Nanobody mutations against a Bacillales amino acid-binding protein

Target, an amino acid-binding protein from Bacillales (possibly one domain of it): MKLEILDSTFSVIKLSPTETVPSWATNCDVFSITRTDEELSIVCPSECLSTNGELKEVENDWKCIKVEGILDFGLTGILASLANPLAENKISIFAISTFNTDYLLVKNHSIEKAKSVLENAGHTFI

Starting nanobody, numbered sequentially along the chain: QVQLVESGGGLVQAEGSLRLSCLVSGDGFSDNELGWYRQAPGKQREFVARIDSSGSLGYADSVRGRFTISKDNSKKTLYLQMGSLQPEDTAVYYCRLLSSSVYWGQGTQVTVSS

This is the structural model for those sequences.
Amino acid sequence: MKLEILDSTFSVIKLSPTETVPSWATNCDVFSITRTDEELSIVCPSECLSTNGELKEVENDWKCIKVEGILDFGLTGILASLANPLAENKISIFAISTFNTDYLLVKNHSIEKAKSVLENAGHTFI
Amino acid sequence: QVQLVESGGGLVQAEGSLRLSCLVSGDGFSDNELGWYRQAPGKQREFVARIDSSGSLGYADSVRGRFTISKDNSKKTLYLQMGSLQPEDTAVYYCRLLSSSVYWGQGTQVTVSS
Repeated sequence: MKLEILDSTFSVIKLSPTETVPSWATNCDVFSITRTDEELSIVCPSECLSTNGELKEVENDWKCIKVEGILDFGLTGILASLANPLAENKISIFAISTFNTDYLLVKNHSIEKAKSVLENAGHTFI
Repeated sequence: QVQLVESGGGLVQAEGSLRLSCLVSGDGFSDNELGWYRQAPGKQREFVARIDSSGSLGYADSVRGRFTISKDNSKKTLYLQMGSLQPEDTAVYYCRLLSSSVYWGQGTQVTVSS
């Protein structure tokens, strides 16, 4: 697959399932928001965090790897072809799938290793 | 407890330069993302520059090539060197430390006159 490492660093934030989506969470070019009856989960560039005060549940220091292009829903194994090499090298991921494609978050301290692992598995970075 | 104190703001003419400083007391300076943000009157606070936890630098497009972010770990001080300043750069500048909490300084005013 052709892959791109996005420039921003990312944060993953857990809010109460009943909270209103904060305006800062959508004031950016890339974000993902998932609500369940157990949580409001927000992924956004760390630079979009303009809130004042404490974030009680936050995971910082993620880098985002985007799968380039538009993936056909009939395709199989795209996410596995990325996740399996990373798992074999003990690199944890946070995955987001959209209508068009997949995004993988890896911790910043693992991004260079993740790039090498994925290149050795036959992927290319642009 | 973590406290951030900005200094170095002031009045400067267009095309001028300023250097902002942010002294961080408490833990987390070396290990966490640090950044500069700004807020112009009537606008939302916007990202200016960051040093991430690995030491990699990032800039907003509006300041790239004119501003330089840096830090001195021994002095626990974050810097913003601002060059080629324009009236549009007029704002209150805030430093930020991002850990499990978001810490902001109180801000320093930068005013660029034409």

All structures and binding effects here come from computation, not measurement.

1. Predicted effect on affinity, L to V at binder position 98: strongly detrimental. In the starting design, which remains the current lead, this CDR3 leucine rests against target N60. The variant cannot be placed reliably on the target, but a plausible reading is that the shorter, beta-branched valine fails to fill the same space.

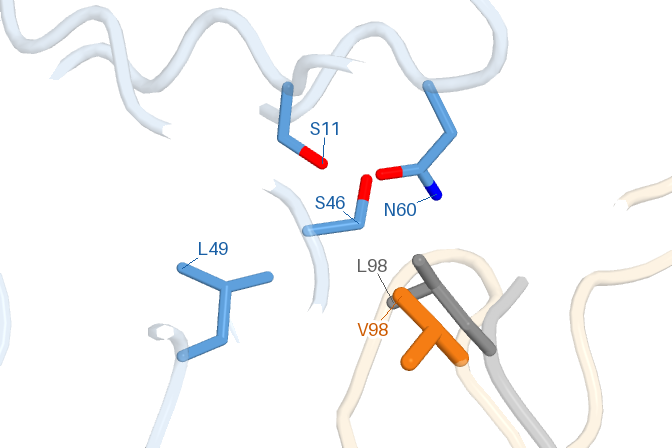
L to V at position 98, with the old side chain in gray, the new one in orange and target S11, S46, L49 and N60 in blue. Only one of the repeated predictions is pictured each time, with dashes for its possible hydrogen bonds; the text follows the consensus of the predictions, so the two can differ.

2. With R to Y at position 50, the complex is likely much looser than with the current lead. R50 in CDR2 forms salt bridges with target D7 and E47 and hydrogen-bonds to the D7 backbone. Tyrosine's contacts are uncertain, but it has no positive charge to offer these two acids, which probably explains the loss.

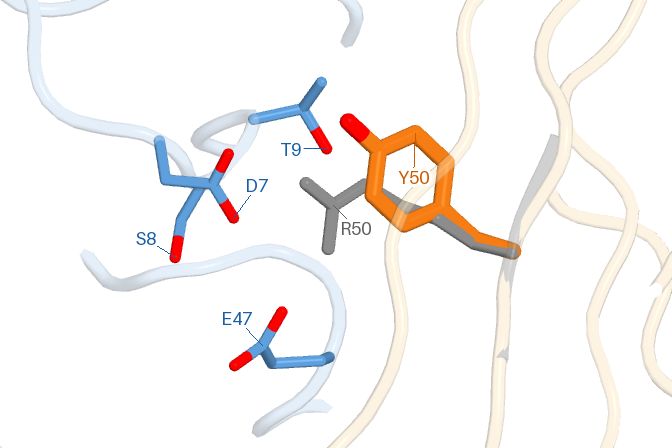
R to Y at position 50, overlaid on the earlier pose, with target D7, S8, T9 and E47.

3. Were the binder to take on R to H at position 96, the predicted result would be a large loss of binding. R96 in CDR3 hydrogen-bonds to the target backbone at S46 and L49. No dependable arrangement emerges with histidine, which may be too short to reach both.

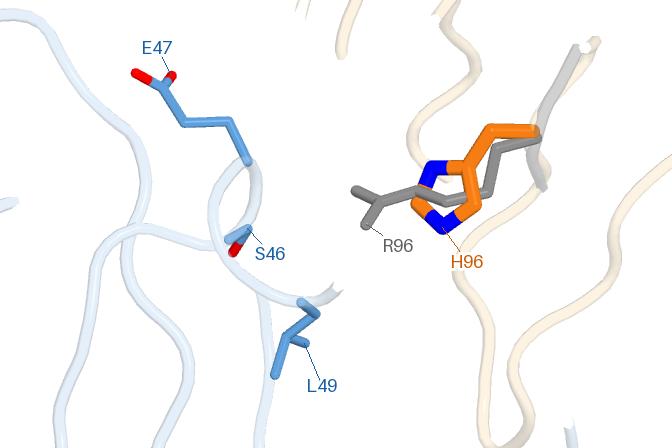
R to H at position 96, overlaid on the earlier pose, with target S46, E47 and L49.

4. The variant with L to F at position 98 is predicted to leave the binder far less able to bind the target. Phenylalanine keeps the site hydrophobic, but whether it preserves leucine's contact with target N60 is unresolved. Since a smaller and a larger side chain both fare badly, shape seems to matter here.

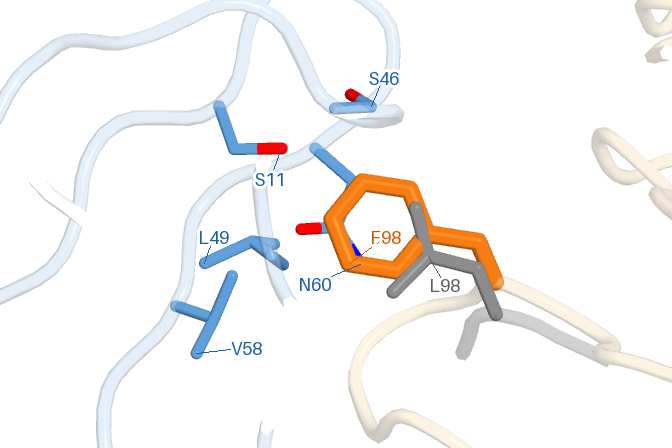
L to F at position 98, with target S11, S46, L49, V58 and N60.

5. The modelled effect of S to W at position 100 on binding, judged against the current lead, is a large reduction. S100 in CDR3 only grazes target L55, V58 and N60. A broad, rigid indole may be hard to fit beside them, though the model is too uncertain to show a clash.

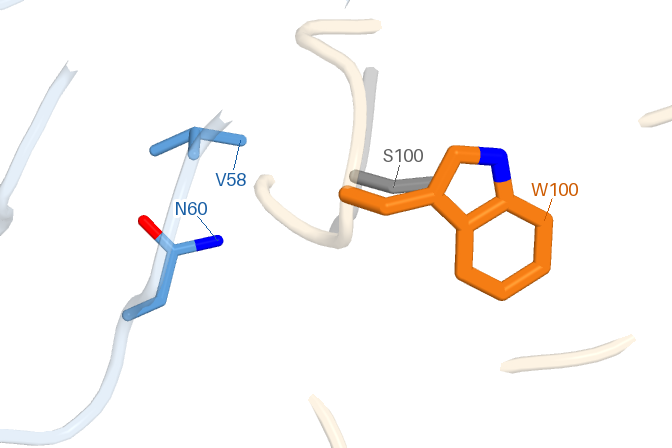
S to W at position 100, with target V58 and N60.

6. Expected effect on affinity, D to S at position 52 with V to R at position 102: strongly detrimental. D52 in CDR2 lies against target T9 and hydrogen-bonds to N108, while V102 in CDR3 skims target T51, G53 and L55. The variant loses an acid and gains a long, basic side chain. Its binding geometry is unclear, and neither mutation can be blamed alone.

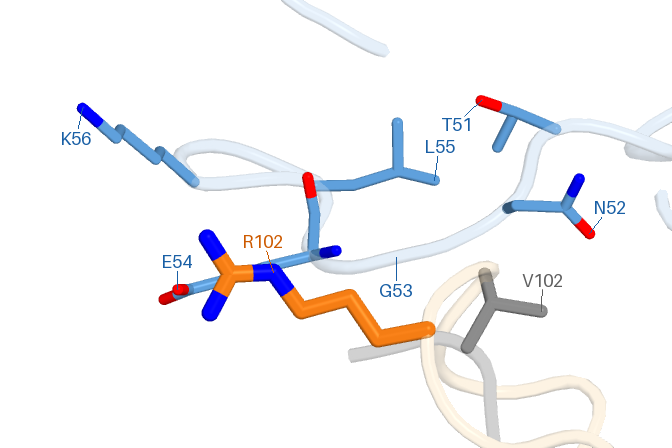
V to R at position 102, overlaid on the earlier pose, with target T51 through K56.

7. The complex bearing R to Y at binder position 96 is predicted to be much looser than with the current lead. Tyrosine's placement is unsettled, but its single hydroxyl is unlikely to replace arginine's hydrogen bonds to the backbone of target S46 and L49. Like histidine, it puts a stiff ring where a flexible donor was.

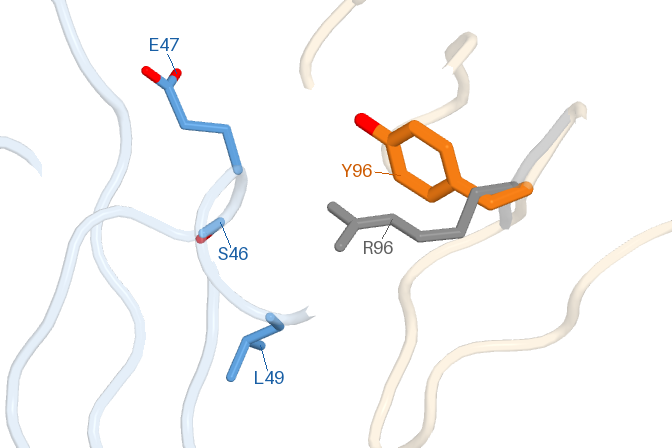
R to Y at position 96, overlaid on the earlier pose, with target S46, E47 and L49.

8. Were the binder to take on L to Q at position 98, a large loss of binding would be expected. Glutamine could in principle hydrogen-bond to target N60, which leucine touches, yet no trustworthy complex is found. A polar amide appears to be a poor substitute for leucine's packing.

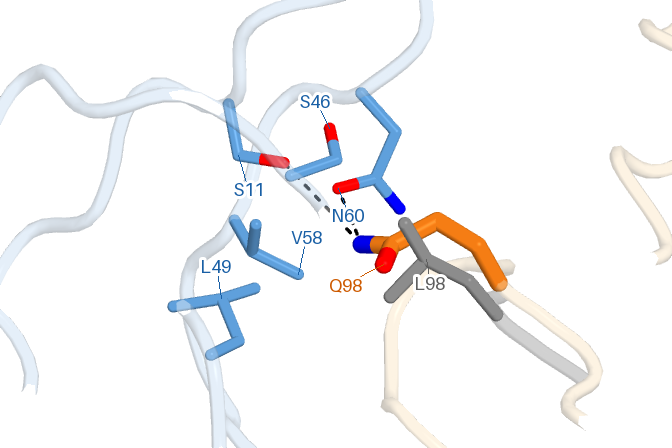
L to Q at position 98, with target S11, S46, L49, V58 and N60.

9. The variant with E to N at position 33 is predicted to be less able to bind the target. E33 in CDR1 hydrogen-bonds to target T9. Asparagine's contacts cannot be assigned, and either its shorter reach or its lack of charge could be responsible.

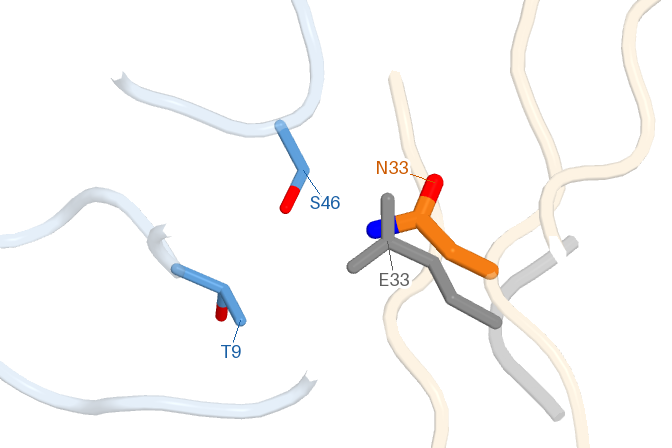
E to N at position 33, with target T9 and S46.

10. The computed effect on binding of S to H at position 53 with L to H at position 98 is a large reduction from the current lead. S53 in CDR2 hydrogen-bonds to target D61, and binder L98 meets target N60. Neither histidine can be located with confidence. The earlier losses at position 98 make that mutation a suspect, but position 53 may contribute.

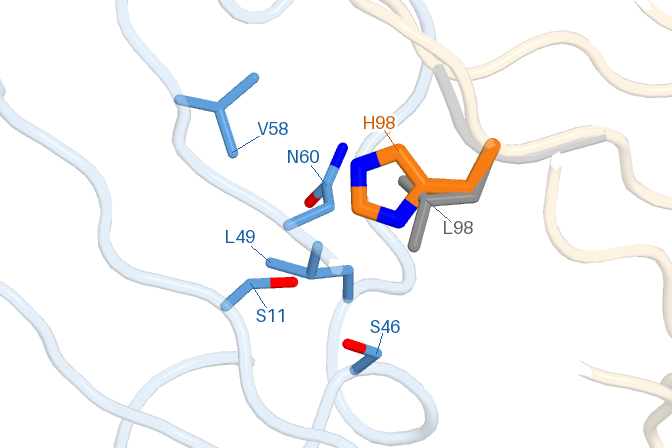
L to H at position 98, overlaid on the earlier pose, with target S11, S46, L49, V58 and N60.

11. Predicted effect on affinity, S to R at position 56: beneficial. S56 in CDR2 has no consistent contact with the target, whereas arginine hydrogen-bonds to target N108 and forms a salt bridge with E112. Binder S53 also gains a hydrogen bond to N108. The long, positive side chain seems to extend the interface to a helix beyond serine's reach. This variant becomes the current lead.

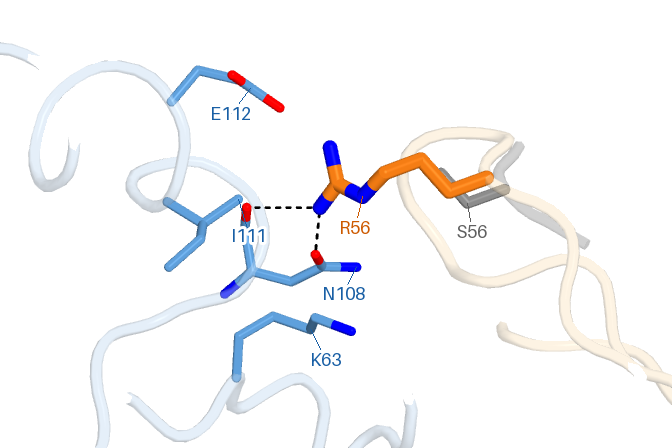
S to R at position 56, with target K63, N108, I111 and E112.

12. With S to D at position 54 and S to P at position 101, the complex is expected to be much looser than with the current lead. There, S54 in CDR2 brushes target N108 and H109, and S101 in CDR3 lightly touches target G53, E54 and L55. The variant has no reliable placement, and these faint contacts do not explain the loss. Proline may distort CDR3, or the new charge may be unwelcome.

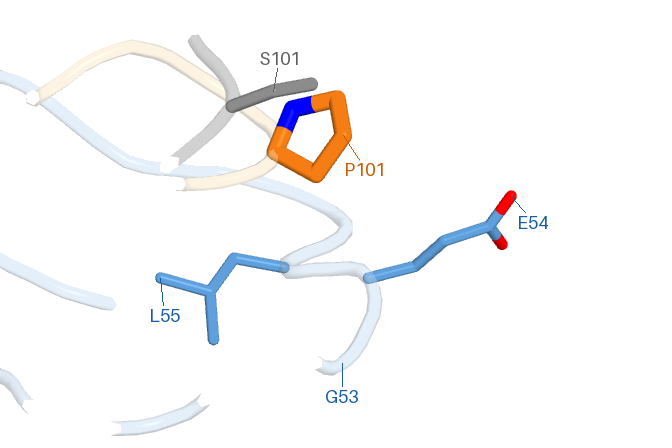
S to P at position 101, with target G53, E54 and L55.

13. Were the binder to take on D to A at position 52, the modelled result would be a large loss of binding. Aspartate sits against target T9, which alanine hardly reaches. Binder E33 loses its hydrogen bond to target T9, binder R50 its salt bridge to target D7, and binder S53 its hydrogen bond to target N108. New contacts from binder Y37, L98 and V102 to target E47, L49 and T51, respectively, do not compensate. The acid may help organize its neighbours.

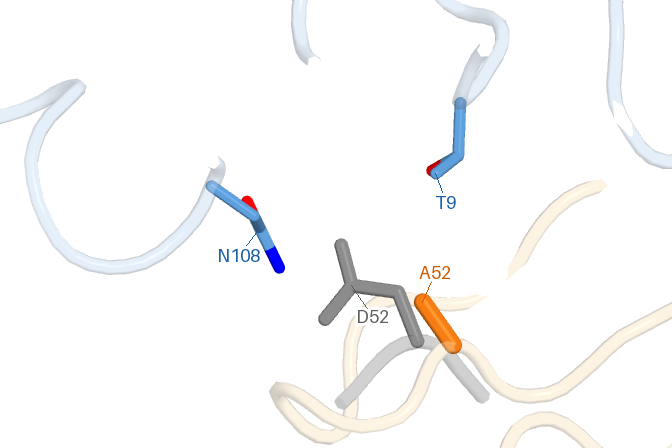
D to A at position 52, with target T9 and N108.

14. The variant with R to V at position 56 and L to I at position 98 is predicted to be far less able to bind the target. Its geometry is uncertain, but a valine side chain cannot reproduce arginine's bonds to target N108 and E112. Isoleucine's different branching may also upset the fit against target N60. The two effects cannot be separated.

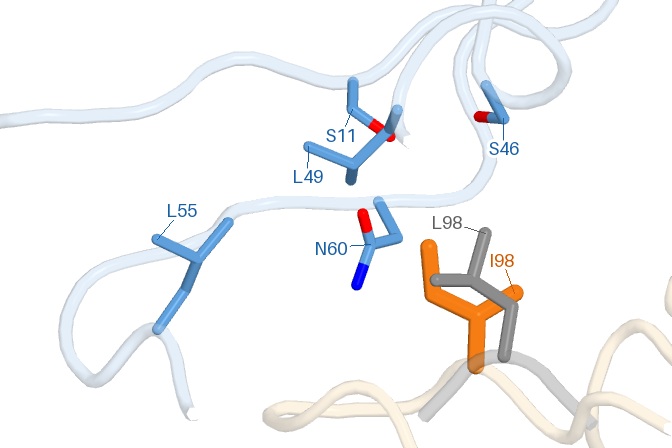
L to I at position 98, with target S11, S46, L49, L55 and N60.

15. The expected effect of V to I at position 102 on binding, judged against the current lead, is about neutral. Both residues make a backbone-to-backbone hydrogen bond with target G53. Packing shifts from target L55 to L49 and T51, while binder framework residue W104 loses its hydrogen bond to the T51 backbone. Gains and losses may cancel, and the current lead keeps valine.

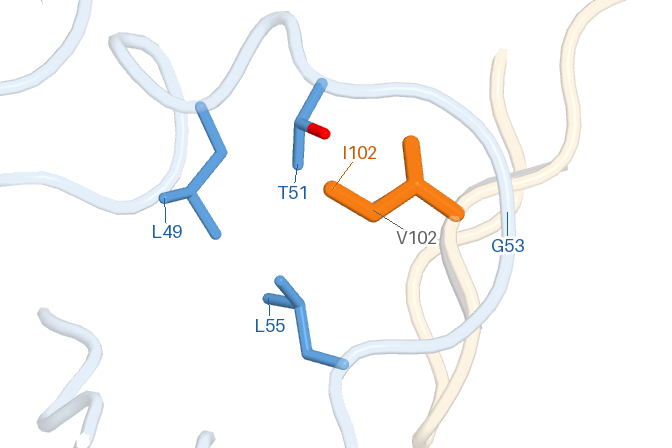
V to I at position 102, with target L49, T51, G53 and L55.

16. Computed effect on affinity, D to E at position 52 with S to R at position 100: beneficial. E52 retains the packing against target T9 and adds a hydrogen bond to N108, plus packing and a salt bridge with K63. Binder R100 keeps serine's backbone bond to target L55 and adds hydrogen bonds to the backbone of K56 and V58. Binder E33 and R50 gain packing against target T9 and S8, respectively, although R50 now lies near the like-charged target K63 and binder S53 loses its bond to N108. Longer reach plausibly helps at both sites, but neither mutation is tested alone. Both pass into the current lead.

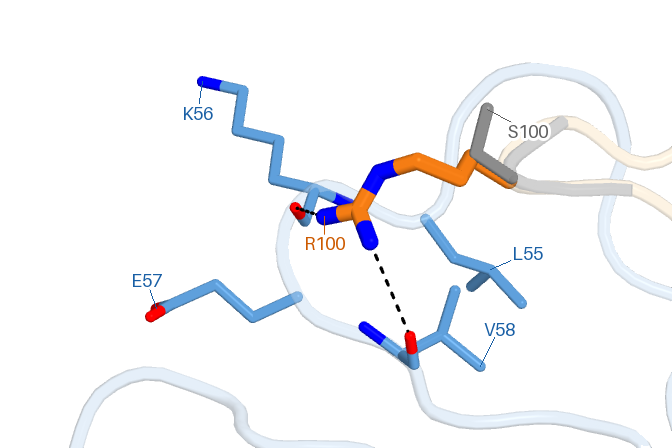
S to R at position 100, with target L55, K56, E57 and V58.

17. The complex bearing R to S at binder position 96 is predicted to be looser than with the current lead. Arginine's hydrogen bonds to the backbone of target S46 and L49 disappear, and serine makes no lasting contact. Taken with histidine and tyrosine, this suggests that the site needs arginine's reach and donor groups. R96 stays.

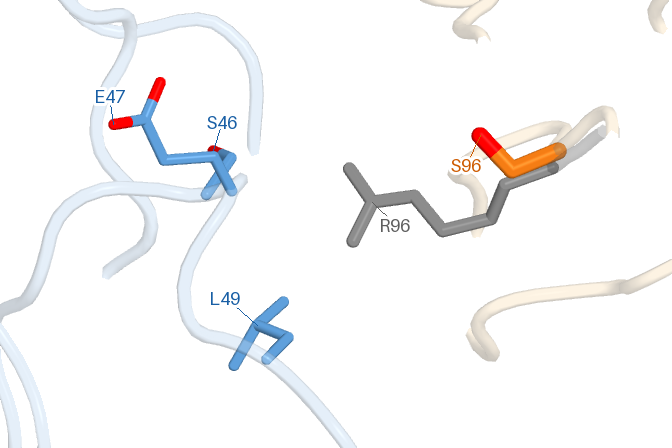
R to S at position 96, with target S46, E47 and L49.

The best design is variant 16, carrying D to E at position 52, S to R at position 56 and S to R at position 100: QVQLVESGGGLVQAEGSLRLSCLVSGDGFSDNELGWYRQAPGKQREFVARIESSGRLGYADSVRGRFTISKDNSKKTLYLQMGSLQPEDTAVYYCRLLSRSVYWGQGTQVTVSS

It is predicted to bind far better than the starting design, with moderate confidence in the modelled interface.

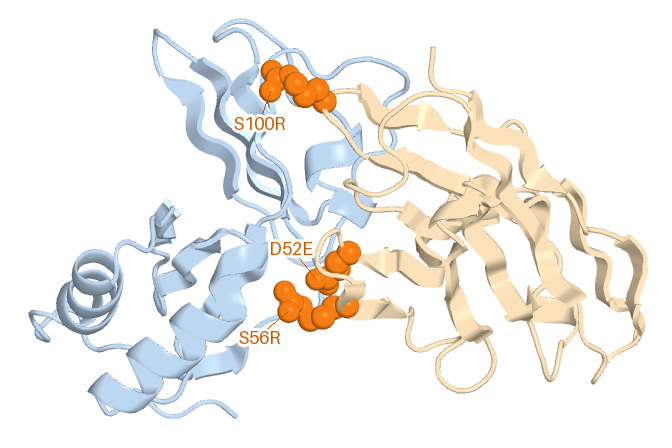
The final complex, with the target in pale blue, the binder in pale orange and side chains that differ from the start as orange spheres.

The predictions favor long, charged binder side chains that reach the target's charges and exposed backbone. Arginine suits position 50, facing target D7 and E47, position 56, facing target N108 and E112, and position 96, facing the backbone of target S46 and L49. Glutamate is preferred at position 33 and leucine at position 98. Position 52 favors an acid, with glutamate there and arginine at position 100 doing best as a pair, and position 102 accepts valine or isoleucine. The predictions argue against rings at positions 50, 96, 98 and 100, against shortening the side chains at 33, 52 and 96, and against changing the shape or polarity of L98.